Researcher: The target is a LysR substrate-binding domain-containing protein from Bacillota: MFQRDKKTGLVLTEVGKEILLLARQMMSIESKIFQIANRENNLLGGTVKIGSFPAASTMILSRAIALFKKKYPFVSIELIEGTSNEVKKWVEDRVVDFGIGISPFNGYEFKLLIQDKMVGITTKKHTSSEIINLKTQQDNLVFCKSGQETAISQTLKDYKIYFDKSFIVQNAETVISMVQNHVGMGVISEFVLSSIPHNLKICEIDPLIEMEIGLIAHSFDELTPVATEFVNVIKNYQFE

The starting binder is a nanobody: EVQLVESGGGLVQAGGSLRLSCVASGITLSGNALAWYRQPPGNERDWVATIFSRYKFYADSVKGRFTVSRDNAKNTLYLQMNSLEPEDTATYYCWDQTNNIWGQGTLVTVSS

Predicted starting complex, target first:
Amino acid sequence: MFQRDKKTGLVLTEVGKEILLLARQMMSIESKIFQIANRENNLLGGTVKIGSFPAASTMILSRAIALFKKKYPFVSIELIEGTSNEVKKWVEDRVVDFGIGISPFNGYEFKLLIQDKMVGITTKKHTSSEIINLKTQQDNLVFCKSGQETAISQTLKDYKIYFDKSFIVQNAETVISMVQNHVGMGVISEFVLSSIPHNLKICEIDPLIEMEIGLIAHSFDELTPVATEFVNVIKNYQFE
Amino acid sequence: EVQLVESGGGLVQAGGSLRLSCVASGITLSGNALAWYRQPPGNERDWVATIFSRYKFYADSVKGRFTVSRDNAKNTLYLQMNSLEPEDTATYYCWDQTNNIWGQGTLVTVSS
């Protein structure tokens, strides 16, 4: 299951990874059986394990958790935050019951919550048009790693747009700060931006870079009763 | 300075309608996550609705009866309240969630 490596200490073998995935699935099934028995007695309890990225936690889960705890006060909620790629990995490895992530996904079930797009952010004294062409604009560009980089990278590659004058930072707050200090123009998810205070001008960008934010799981039908109820709370938000 | 000011509250009969307005000054609402909360007399402040971009979210108790919207040109958030019930009696607050700024509230009283 583990193998000694003189440089890295203990590492999982490929057999160890397979056994760990199966062990986590067994634990999930055990929890499901227990919850089904408790549901018959009208005593819904247990734990929901959720993977999320910070903006989704702020904009979606904070309200959903409040509503869910009011309805199901004996259920424990465990929230693990990271990038969208980390959330995908946690779902794949069954570390969490389900997650909220940013498209694309491969080989897992996905339920759309929000259609998102990248926008430009600038200081308010820029008087430019409502649309900024990424290929021809002359400012430094500031990007965030926090789960949008796959959509950005694919679109830039498809449109053959190359930047020698870019900054790639870890946090969306850093993007905002660098733009506020006139380092350059930020390119950031509209959804992420809505979760962070700023006073910057928001501009459309060309090419349009779209992505989907949604729920991800191995299978929504395989979720525990508790996790299913939490997913239902999120899905019962009215989307227009 | 930065302010959110609610208006449009008042006394209304059950089954009636009201439209609340929340006008922002000193900040721009465009692109922000905006919400309505209400505080019934003697109770905690409860979430009513949220608007972000083209997406709208509603508490179960108001779904189908209330509609949140905004007018970016007027820098104003709205709450259209239809089919009002006595249980909707509360002080209604607007909230710019992005900037964490609250209005001072407007009272809505629904009589039976």

How does it sit?

Modeller: Every structure and outcome here is computed, and none is measured. Numbering is sequential along each chain, without an antibody scheme.

In CDR2, binder F52 lies against target M59, E190, F191 and S194, while binder residues 54 to 58 meet target strands around Q115 and F239. CDR3 hydrogen-bonds to the backbone of target T58 and S194. From the framework, W47 rests on target R63 and Y237, and D46 forms a salt bridge with target K70.

Researcher: Would the T98→D design be preferred over the start?

Modeller: No, the start is predicted to bind better. In CDR3, T98 hydrogen-bonds to the target's S194 backbone and touches I196. Aspartate leaves no reliable pose, perhaps because its charge suits neither contact.

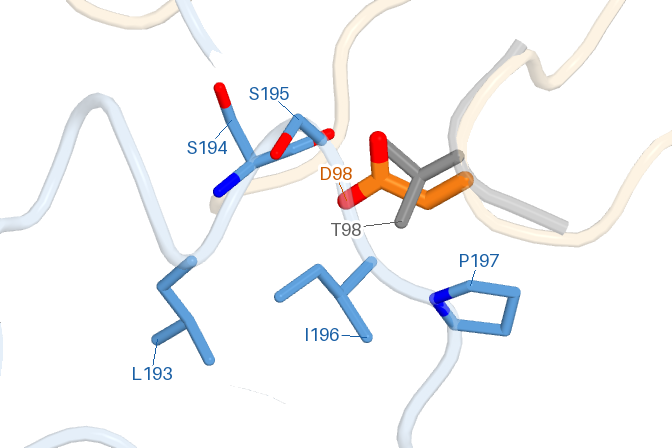
T98→D overlaid on the earlier pose, with the old side chain gray, the new orange, and target residues including S194 and I196 blue. Only one of the repeated predictions is pictured each time, with dashes for its possible hydrogen bonds; the description keeps to bonds found in a majority of the models.

Researcher: Would N32→S with F57→Y make binding worse or better?

Modeller: Worse, by prediction. N32 in CDR1 only grazes target H198, while binder F57 lies against target Y237 and F239. The new placement is uncertain, and neither mutation can be blamed separately.

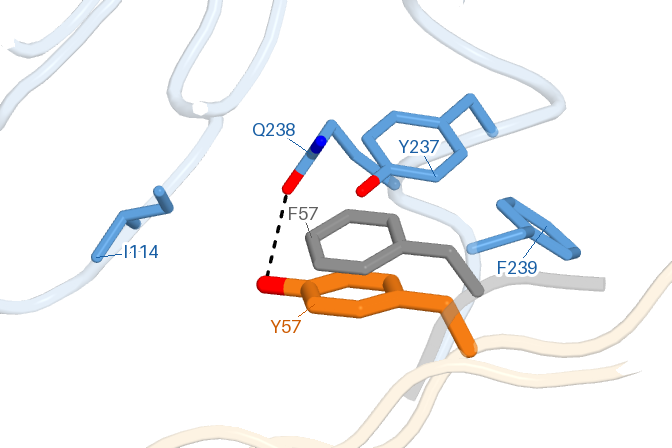
F57→Y beside target Y237 and F239.

Researcher: Does T98→R improve or worsen binding?

Modeller: It worsens predicted binding, with no dependable pose. Arginine may be too long for the space threonine occupies beside target S194 and I196.

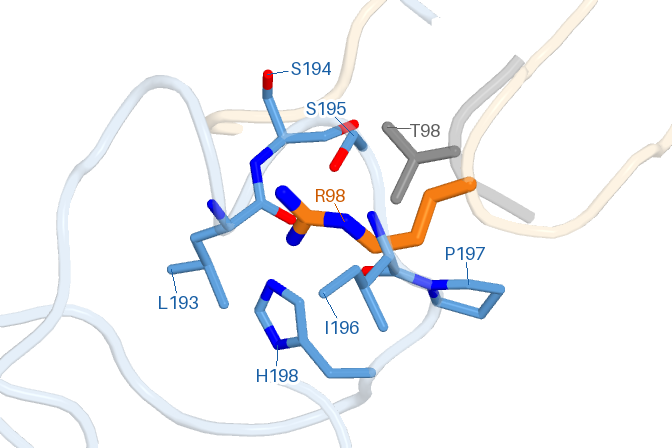
T98→R overlaid on the earlier pose, near target S194, I196 and H198.

Researcher: Is Y58→L a gain, a loss or neutral?

Modeller: Neutral, as modelled, so the start remains the running best. This CDR2 tyrosine rests on target Q238, which leucine scarcely reaches. Binder Y55 gains contact with target F239, possibly compensating.

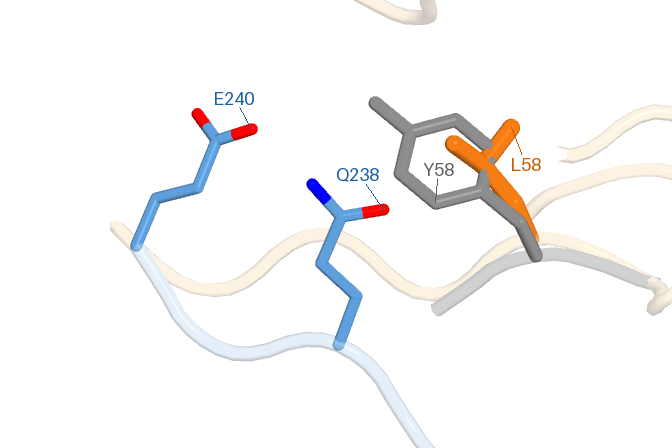
Y58→L beside target Q238 and E240.

Researcher: What's the verdict on T98→H?

Modeller: Unfavourable, with weaker binding expected and an unclear placement. A ring may be too bulky to reproduce threonine's hydrogen bond to target S194.

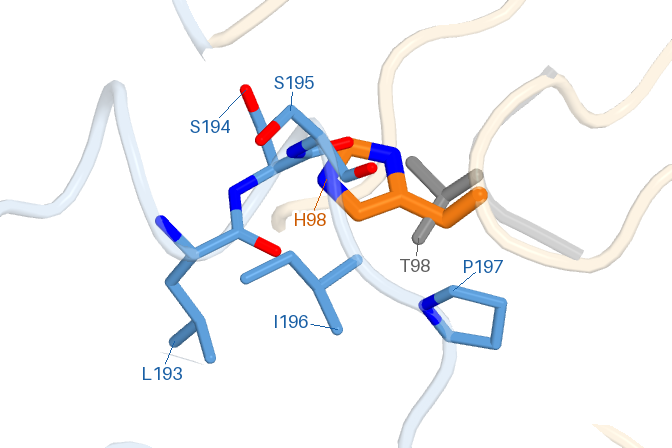
T98→H overlaid on the earlier pose, near target S194 and I196.

Researcher: Evaluate S53→D with T98→S: better binder, worse or equivalent?

Modeller: A worse binder in the prediction, with no convincing pose. S53 in CDR2 hydrogen-bonds to target E190, which could repel aspartate. Serine at binder position 98 keeps a hydroxyl but drops a methyl that may help against target I196. Either mutation could be responsible.

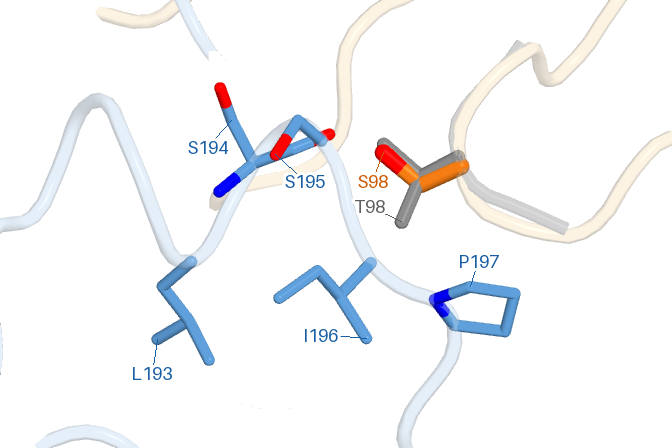
T98→S overlaid on the earlier pose, near target S194 and I196.

Researcher: Would Y55→S with K56→Y be preferred over the running best?

Modeller: No, the running best is predicted to bind better. In CDR2, Y55 covers target I114 and Q115 and bonds to the latter's backbone, while K56 pairs with target E240. The new pose is unreliable, plausibly from losing that ring, that charge or both.

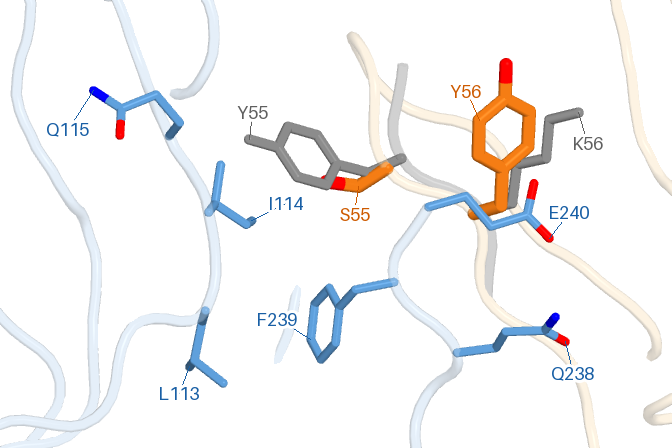
Y55→S and K56→Y overlaid on the earlier pose, near target I114, Q115 and E240.

Researcher: Would F52→W make binding worse or better?

Modeller: Better, by prediction, and this becomes the running best. Tryptophan keeps phenylalanine's partners, reaches target I114 and hydrogen-bonds to target S194. A larger ring with an NH donor seems to suit this partly polar patch, although binder S53 loses its bond to target E190.

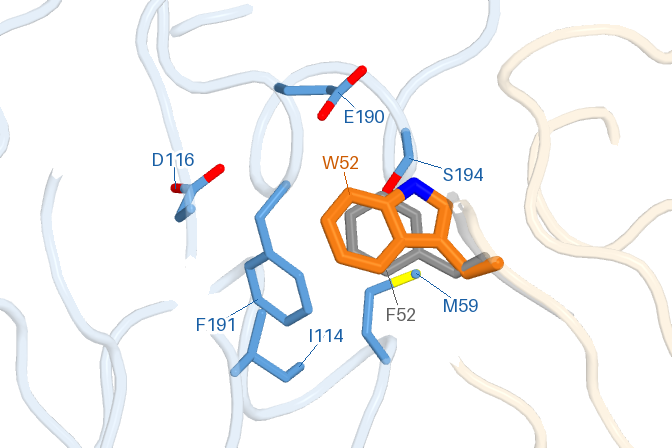
F52→W among target M59, I114, F191 and S194.

Researcher: On that design, does T98→S alone improve or worsen binding?

Modeller: It greatly worsens predicted binding. Threonine here both nestles against target S194 and bonds to its backbone; serine yields no trustworthy pose. The methyl may steady that bond in this design.

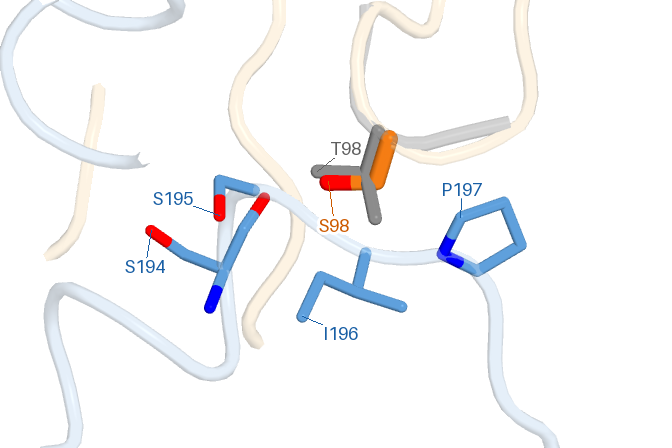
T98→S overlaid on the earlier pose, near target S194 and P197.

Researcher: Label S53→G as gain, loss or neutral.

Modeller: A large predicted loss, with the placement unresolved. Binder S53 now only brushes target E190, so its contacts don't explain this. Glycine might loosen CDR2 in this setting.

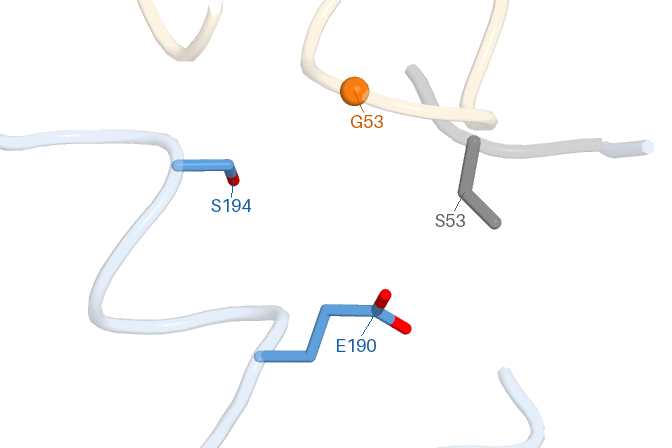
S53→G beside target E190 and S194.

Researcher: What's the verdict on Y55→F with F57→I?

Modeller: Favourable: modelled binding improves, and both carry forward. Binder F55 keeps contact with target I114, gives up tyrosine's bond to the Q115 backbone, and reaches target E190 and F191. Binder I57 touches target Y237 and F239, where F57 in the preceding best meets only Y237.

Binder R54 also gains a salt bridge with target E190 and a bond to the Q115 backbone. Meanwhile, binder W47 leaves target L67, binder W52 leaves target E190, and binder Q97 loses its bond to target T58. The smaller hydrophobic side chains may let CDR2 settle better, but neither earns separate credit.

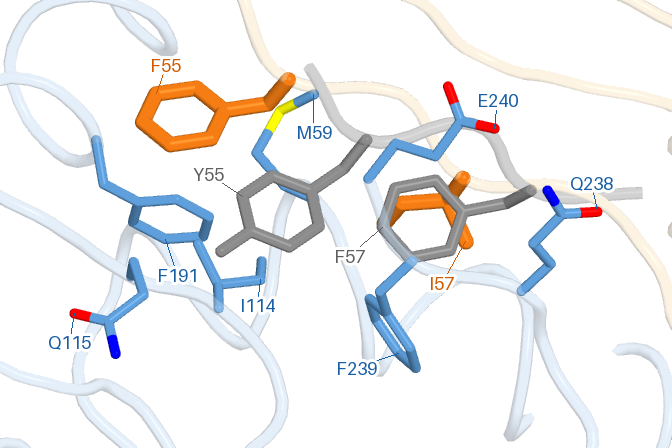
Y55→F and F57→I among target I114, F191 and F239.

Researcher: Evaluate Q97→R: better, worse or equivalent?

Modeller: A far worse binder, as computed. Q97 in CDR3 hydrogen-bonds to target R63. Arginine would put like charges together, which may explain why no credible pose emerges.

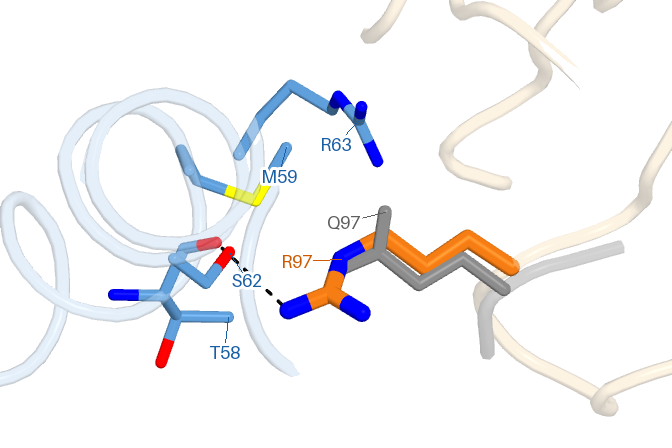
Q97→R beside target T58, M59 and R63.

Researcher: Would T50→A be preferred over the running best?

Modeller: Yes, it is predicted to bind better and is kept. T50 in CDR2 presses against target R63 and hydrogen-bonds to it, whereas alanine hardly reaches it. Lost contacts don't explain a gain, though the arginine may benefit from extra room.

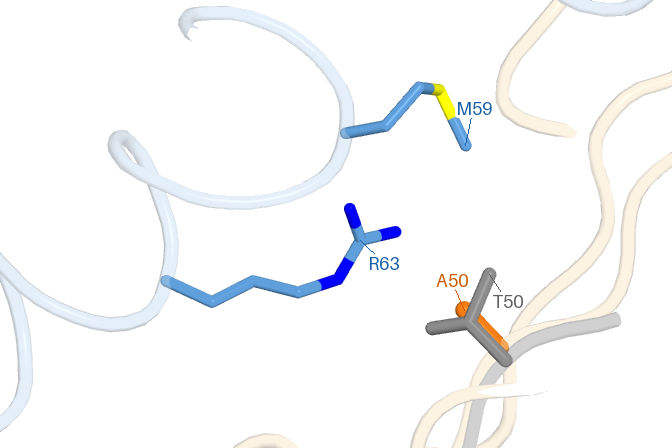
T50→A beside target M59 and R63.

Researcher: Would S53→G and T98→S together now make binding worse or better?

Modeller: Better, by prediction, and both join the running best. Glycine gives up serine's current hydrogen bond to target S194 and only skims that residue. Binder S98 rests on target P197, as T98 does by this stage, and binder W52 gains contact with target S195.

Each mutation alone is strongly disfavoured in an earlier design. Threonine no longer bonds to target S194, which may make it easier to replace, but the reversal could reflect the pairing, the intervening mutations or both.

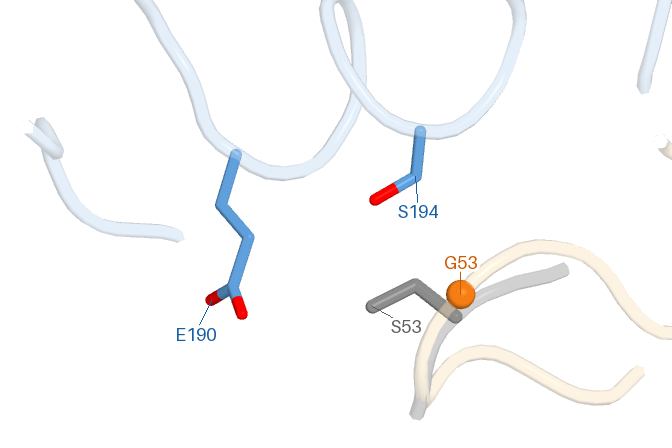
S53→G near target E190 and S194.

Researcher: Does R54→N improve or worsen binding?

Modeller: It sharply worsens expected binding and leaves the pose in doubt. R54 in CDR2 forms a salt bridge with target E190 and bonds to the target's Q115 backbone. Asparagine is uncharged and probably too short to span them.

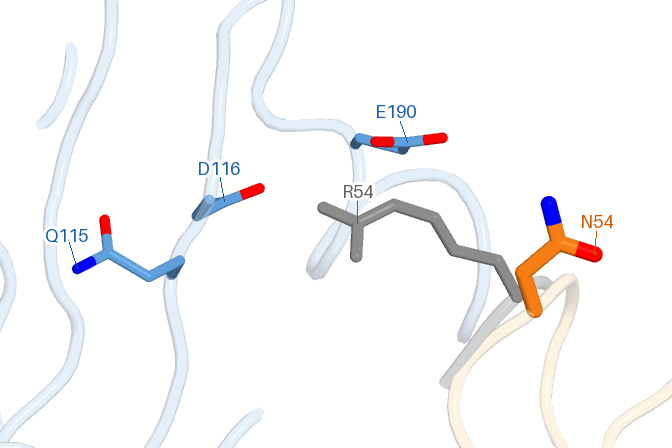
R54→N overlaid on the earlier pose, near target Q115, D116 and E190.

Researcher: Is G31→S with K56→E a gain, a loss or neutral?

Modeller: A large predicted loss. G31 in CDR1 lightly touches target S194, I196 and P197, and binder K56 bonds backbone to backbone with target E240. Neither replacement keeps a consistent contact. Repulsion between glutamate and target E240 is plausible, but the serine could also contribute.

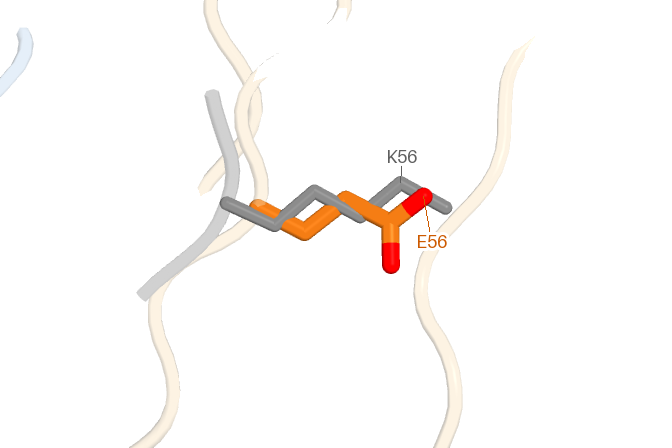
K56→E, with the old binder overlaid on the new pose.

Researcher: Which design is best overall?

Modeller: The one carrying T50→A, F52→W, S53→G, Y55→F, F57→I and T98→S. It is predicted to bind far better than the start, with a confidently modelled interface.

Its sequence is: EVQLVESGGGLVQAGGSLRLSCVASGITLSGNALAWYRQPPGNERDWVAAIWGRFKIYADSVKGRFTVSRDNAKNTLYLQMNSLEPEDTATYYCWDQSNNIWGQGTLVTVSS

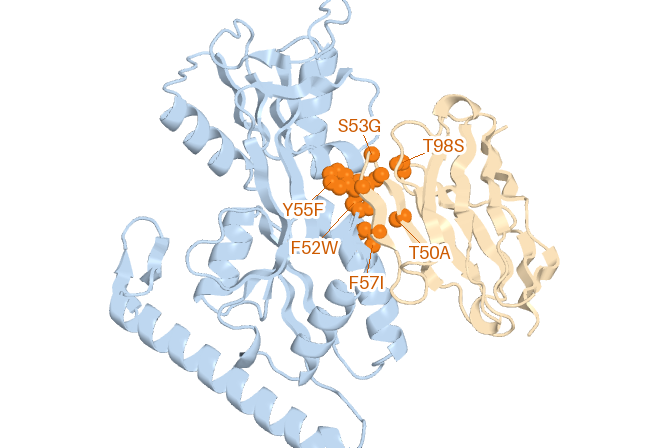
The final complex, with the target pale blue, the binder pale orange and side chains that differ from the start as orange spheres.

Researcher: What does this target want from a binder?

Modeller: The predictions favour a hydrophobic CDR2 core: tryptophan at 52 against target M59 and F191, phenylalanine at 55 against target I114 and F191, and isoleucine at 57 against target Y237 and F239. Around it, they favour arginine at 54 for target E190, glutamine at 97 for target T58 and R63, and a small alanine at 50.

Binder K56 and Y58 pair through their backbones with target E240 and Q238, and leucine is tolerated at 58 in the starting design. Framework D46, W47 and K63 also make contacts, though no mutation tests them.

The predictions argue against aspartate, histidine or arginine at binder position 98, arginine at 97 and asparagine at 54. Acids facing target E190 or E240 look risky too, though that evidence comes from paired mutations. Binder position 98 seems to want a small hydroxyl-bearing side chain, but serine there and glycine at 53 are favoured only together, in the remodelled interface.